# Mutating a minibinder against a marine proteobacterial sortase

The target was a sortase of the marine proteobacterial type, from Gammaproteobacteria.

Target sequence: MLRALILVLIITGVWQLTSGSWIWVKAMLAQRLLEYSWQQLHLSKTPQKPWPWADTYATARLRVPSLEVDQIVLAGDSGRTLAFGPGHNSGSASPGTAGLSIISGHRDTHFRFLQMLEIGHHIQLHTKEGSANYQVSRVEVVDSSQTSIADRSEDPGLLLVTCYPFDSIAGGGPLRYLVWADGVDHLNSKPPNKLL

Starting minibinder: QPRTKRISQSPDGTTRTLTIDALPLDDARRIWRALLRMHAELAAKYPGVSLRASIEPDGDGRGPTTRFEFNSDDPAANAAADAYFRRLARSV

The two are predicted to dock like this:
């Protein structure tokens, strides 16, 4: 009786530890495959799926040095994509190019750091074309049910979006937290100037 | 340091704006929490309300300018927001 109970408890404990470890291993593997997808994009200049059946790929790398943020940005901003990392809105300008590039992320995971961004903080976006630098120029909270992002008269270069407030456990609220950043180097290049 | 505080209304009466110059970021974040409560209260009563809160740099170096915009087609919702903005402005 006692030996059987002890054995059941040991088997149950091993099963639980193995299950938790396997979930953690899968998460680590997914991040390594996303890192590989980014490295291949950077080296080969062509998008590479992180695994054969993925419906997304790495398109940029987002860094915020003052906050020690370094995250891989994925193509598309569907709910499935945002589970793995920040997602680039496919209807906006490609990351690092002219126009407004829009990147979304979950407030409780990848984009939790947005609440720490302040005007003047630097944001770096690394793409297959090189690096683009931005500086935070405006922080906003808007009601997304009544506000169009396209109503902006300015074209600030980069927009980071997440749900608001950050401390709410309820999903699906109408408020969005917006961080606007203006390009400082990525779009200020004239045509190649061989005069050095 | 005295802060300049302004409450204004758009010509068509649909937008109320509270502007506070040189508001420290910690105070601005406290006010944003109060605006969340105002937005929830007004959205429960009136359809079609929206809120925009922004923090922008001030070129004179006195600190950032904080702006709160409330938009609604309903005159009663705008009057309620105005009353809330006046109470909020007194608290800073």

Every structure and every effect on binding described here was predicted by computation, not measured.

## S to N at position 50

Changing S to N at binder position 50 left predicted affinity essentially unchanged. This loop residue had rested against the target's D143 and Q146, and the asparagine kept only Q146. The side-chain contact with D143 seemed dispensable, and the starting design remained the parent.

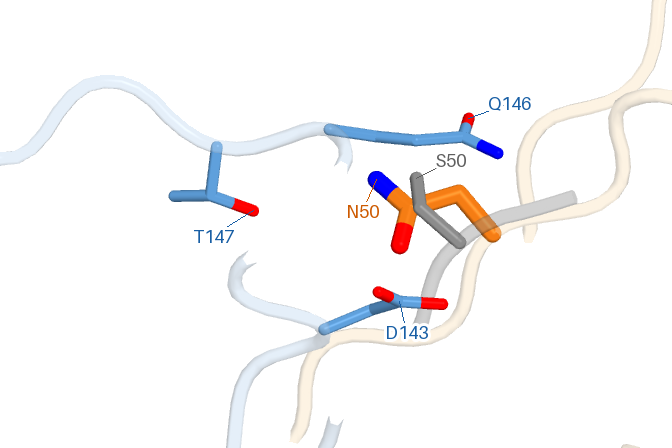
S to N at position 50 near target D143, Q146 and T147, with the old side chain gray, the new one orange and target residues blue. Dashes in these pictures mark polar contacts in a single prediction; only those that persist from model to model count as bonds in the text.

## S to V at position 54

With S to V at position 54, in the binder's third strand, computed binding went down. The serine had lain against target E140, whereas the variant could not be placed reliably on the target. Valine usually suits strands, but a branched, nonpolar group may have been a poor neighbor for that carboxylate.

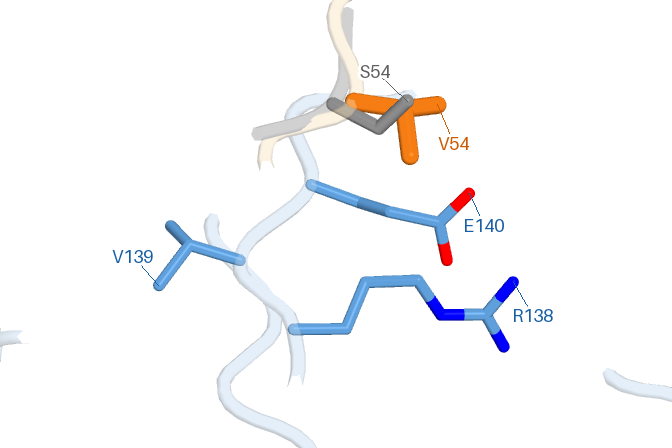
S to V at position 54, with target R138, V139 and E140.

## W to Y at position 32

The mutation W to Y at position 32 was predicted to be harmful. From the binder's first helix, the tryptophan had covered the target's V139, V141 and Y177. The tyrosine variant had no dependable bound structure, which suggested that a smaller aromatic ring could not cover this hydrophobic patch adequately.

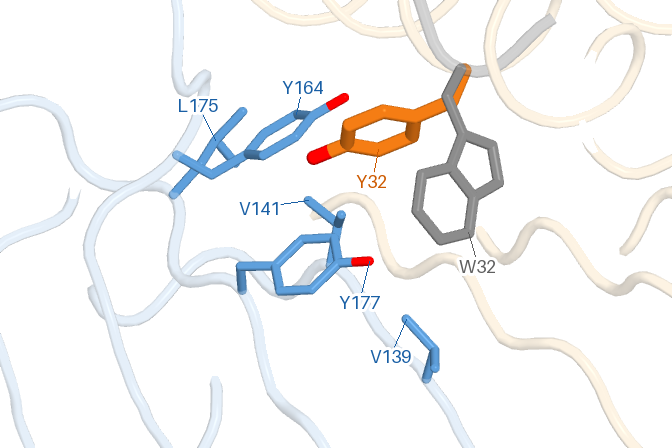
W to Y at position 32, laid onto the parent's pose, with target V139, V141, Y164, L175 and Y177.

## W to I at position 32

Predicted affinity decreased when W became I at position 32. How this variant would sit on the target was also uncertain. Isoleucine is hydrophobic but lacks the reach and flat face of an indole, so nonpolar character alone was apparently not enough.

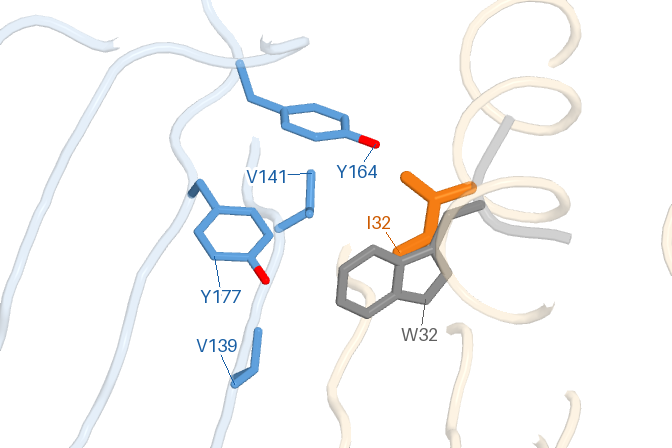
W to I at position 32, with target V139, V141, Y164 and Y177.

## L to R at position 51 and E to N at position 56

A variant combining L to R at position 51 with E to N at position 56 was inferior by the score. In the parent, the binder's loop residue L51 had formed a backbone hydrogen bond with target D143, and its strand residue E56 a salt bridge with target R138. The variant yielded no trustworthy complex. Neutral asparagine cannot preserve a charge pair, a plausible cause, but the two mutations were not tested separately.

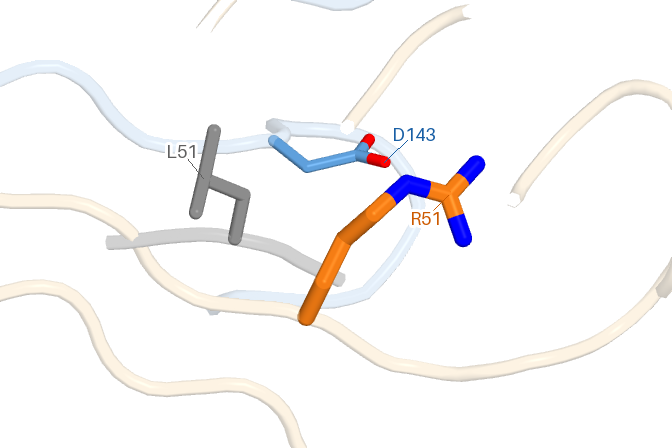
L to R at position 51, laid onto the parent's pose, with target D143.

## G to D at position 48

G to D at position 48 was predicted to be harmless. The glycine, in a binder loop, had made no consistent contact with the target, and the aspartate only grazed target Q146. With no gain, the mutation was not kept.

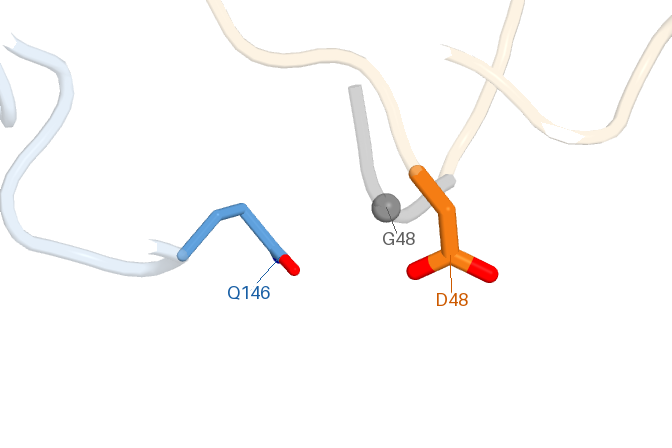
G to D at position 48, with target Q146.

## G to K at position 48

Computed binding stayed about level with G to K at position 48. Lysine likewise just brushed target Q146. Since opposite charges gave the same result, this position probably lay too far out on the rim to matter.

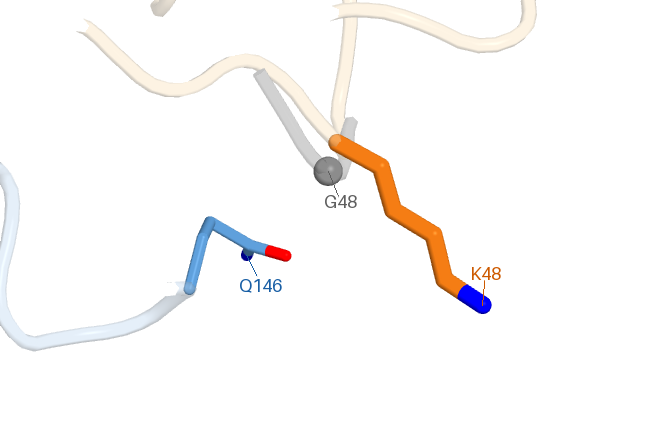
G to K at position 48, with target Q146.

## L to M at position 36 and R to K at position 52

Predicted affinity was lower with L to M at position 36 and R to K at position 52. The binder's helical L36 had nestled against target Y164, P165 and L175. Its R52, on the third strand, had leaned on target V142, close to the like charge of target R152. Although both mutations were conservative, the bound arrangement became uncertain, and the contacts did not reveal which was responsible.

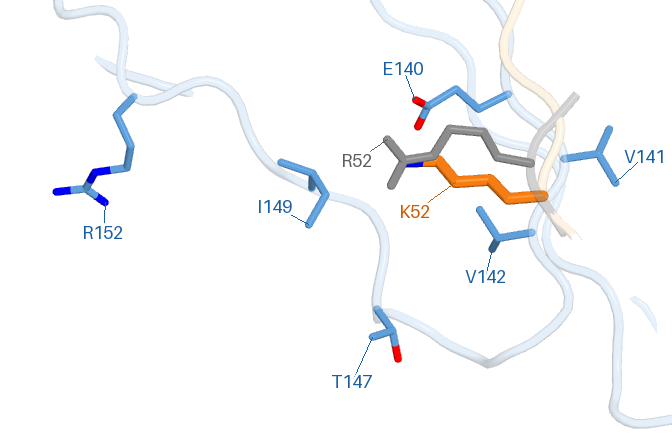
R to K at position 52, with target E140, V141, V142, T147, I149 and R152.

## L to Y at position 36

For L to Y at position 36, predicted affinity held roughly steady. Tyrosine retained the contacts with target P165 and L175 but gave up Y164. In this pose there appeared to be room for a ring, though no benefit from one, and the parent kept its leucine.

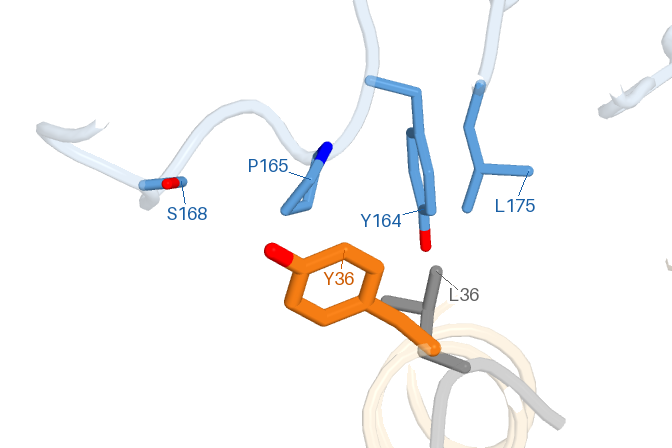
L to Y at position 36, with target Y164, P165, S168 and L175.

## L to K at position 25 and A to F at position 53

Together, L to K at position 25 and A to F at position 53 made computed binding go down. The binder's L25, in the first helix, had touched target E118, while its A53 had paired through the backbone with target V141. No reliable pose emerged for the variant. A bulky ring may have crowded the paired strands, or lysine may have been a poor substitute for a nonpolar contact; the result could not separate the two.

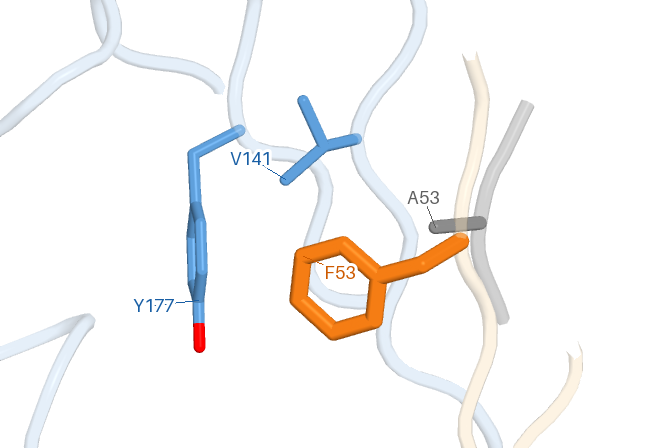
A to F at position 53, with target V141 and Y177.

## P to V at position 57

Predicted affinity increased greatly with P to V at position 57, in the binder's third strand. Valine kept the proline's contact with target I119 and added a backbone hydrogen bond with target S137. Proline has no amide hydrogen to donate, so replacing it with a strand-favoring residue probably let the pairing between the two proteins extend further.

Elsewhere, binder L36 gained contact with target V141, binder S50 lost target Q146, and binder R52 came near the like charge of target R138. This variant became the parent.

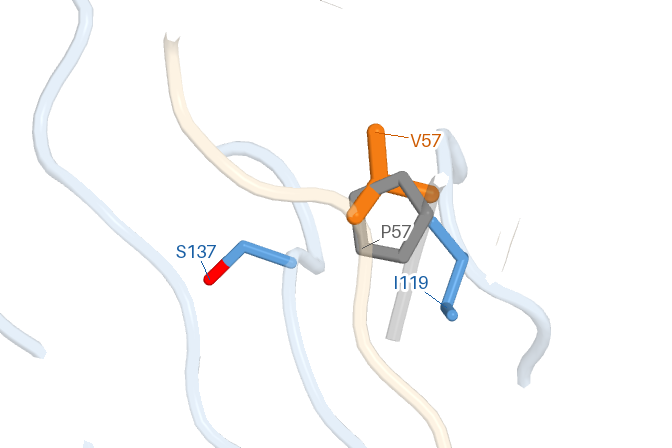
P to V at position 57, with target I119 and S137.

## W to V at position 32

W to V at position 32 produced a variant that was far inferior by the score. The parent's tryptophan had spanned target V139, E140, V141 and Y177, but valine made no lasting contact at all. The salt bridge from binder R29 to target E118 also disappeared, although binder S50 regained target Q146. As with tyrosine and isoleucine, the likely problem was a side chain too small for the patch.

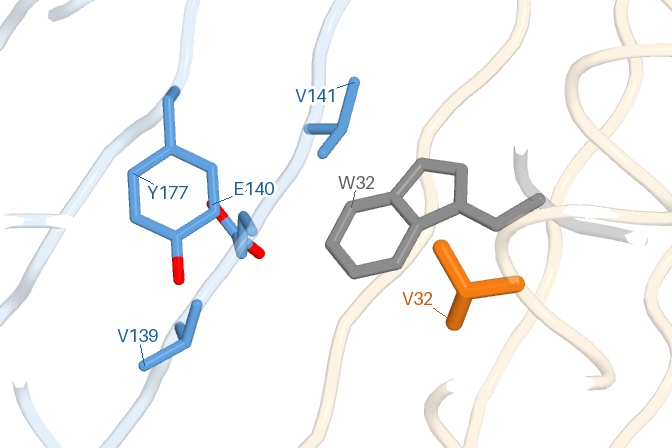
W to V at position 32, with target V139, E140, V141 and Y177.

## I to V at position 55

Computed binding went up sharply after I to V at position 55. This strand residue kept its backbone hydrogen bond with target V139 but lost its contact with target I119. Meanwhile binder L25 settled against target E118 and V139, binder D26 approached the like-charged E118, and binder L36 left target V141.

These contacts did not clearly explain so large a gain. Perhaps removing a methyl group let the helix sit more comfortably beside the strand. The mutation was carried forward alongside V57.

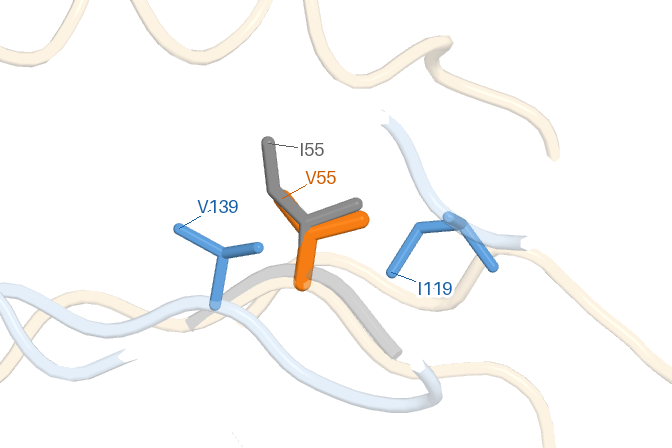
I to V at position 55, with target I119 and V139.

## L to M at position 51 and A to P at position 53

Predicted affinity was higher with L to M at position 51 and A to P at position 53. Methionine lost the leucine's backbone hydrogen bond with target D143 and only skimmed target V141. Proline kept a backbone hydrogen bond with V141, which it can do through its carbonyl, and added nonpolar contact with that residue.

The pose also shifted. Binder L25 moved from target E118 and V139 to I119, while binder R29 met E118 and hydrogen-bonded to the backbone of I119. Binder D26 no longer lay near E118, possibly relieving repulsion. Neither mutation could be credited alone, and both entered the new parent.

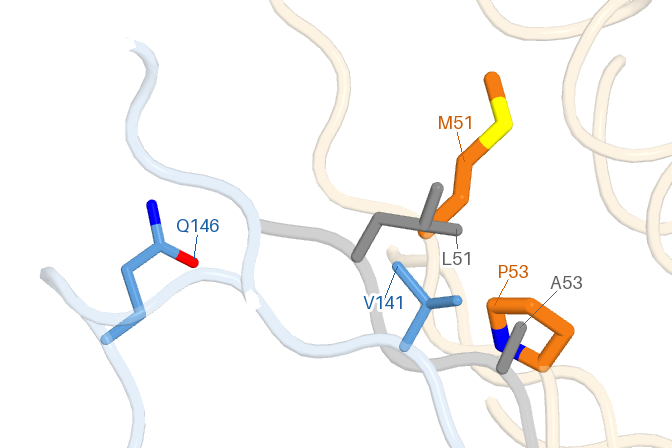
A to P at position 53 and L to M at position 51, with target V141 and Q146.

## S to D at position 50

S to D at position 50 made little difference to computed binding. The serine had by then only glancing contact with target D143 and Q146. Aspartate rested against Q146, and binder R52 gained a hydrogen bond to that residue's backbone, but the new negative charge sat near D143. These effects may have canceled, or this loop may simply have contributed little. The parent was retained.

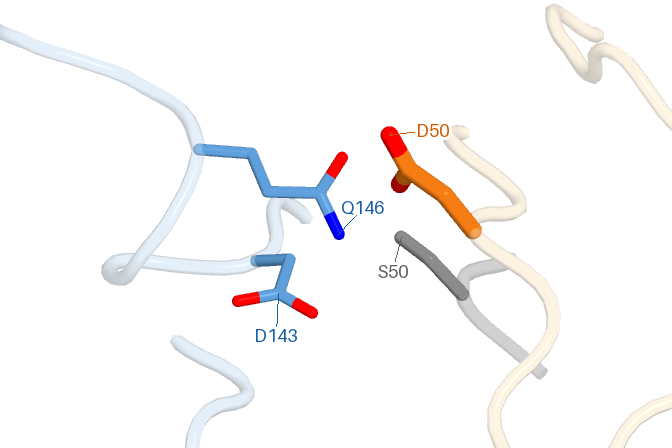
S to D at position 50, with target D143 and Q146.

## L to F at position 36

Predicted affinity decreased steeply with L to F at position 36. The leucine had touched only target Y177, while phenylalanine also reached V141 and Y164, forming a backbone hydrogen bond to the latter. However, the pose moved: binder W32 lost its contact with target E140 and its hydrogen bond to Y177, and binder R29 lost its hydrogen bond to target I119.

The ring seemingly won its contacts at the expense of more valuable ones. Tyrosine had been tolerated here in the starting design, so room for a ring may have depended on the pose.

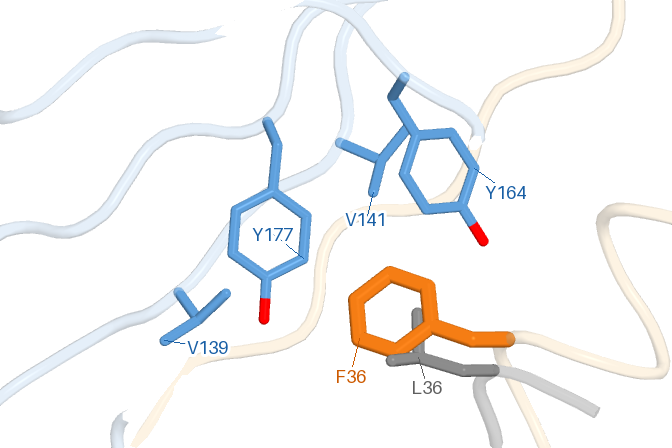
L to F at position 36, with target V139, V141, Y164 and Y177.

## L to D at position 25

L to D at position 25 was predicted to be very harmful. The leucine had lain against target I119, and without it no convincing complex was found. Aspartate probably both removed a hydrophobic contact and brought a negative charge near target E118.

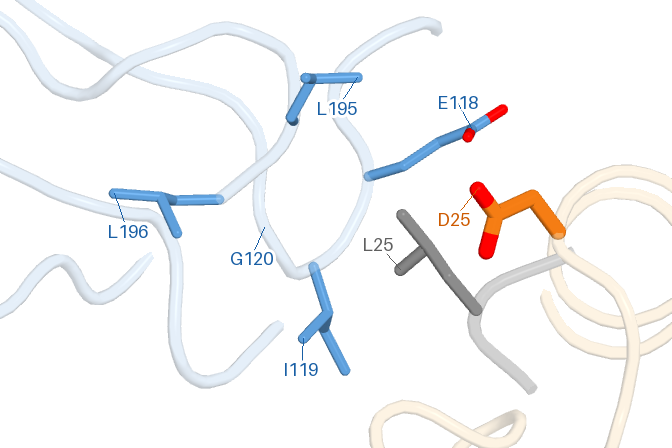
L to D at position 25, with target E118, I119, G120, L195 and L196.

## What the predictions favor against this sortase

The best design carried L to M at position 51, A to P at position 53, I to V at position 55 and P to V at position 57. Its predicted affinity was far higher than that of the starting design, and its interface was modelled with confidence.

Final minibinder: QPRTKRISQSPDGTTRTLTIDALPLDDARRIWRALLRMHAELAAKYPGVSMRPSVEVDGDGRGPTTRFEFNSDDPAANAAADAYFRRLARSV

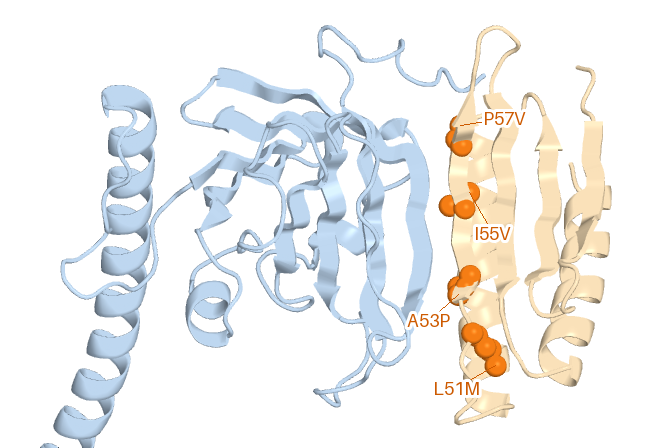
The final complex, with the target pale blue, the binder pale orange and the side chains that differ from the start as orange spheres.

The predictions favored a binder strand paired with the target's strand, with backbone hydrogen bonds from binder P53, V55 and V57 to target V141, V139 and S137. Compact nonpolar side chains suited these positions, and both valines touched target I119 in the final model. Proline was accepted at 53, alongside M51, but was better avoided at 57. Between them lay polar residues: binder S54 sat against target E140, while binder R52 and E56 formed salt bridges with target E140 and R138.

On the helix, the predictions favored tryptophan at 32, lying against target V139 and E140 and hydrogen-bonding to Y177. Leucines at 25 and 36 met target I119 and Y177, and arginines at 29 and 33 complemented target E118. Loop positions 48 and 50 tolerated the polar and charged residues tried, without gain. The changes to avoid were a smaller side chain at 32, valine at 54, aspartate at 25 and, in the final pose, phenylalanine at 36.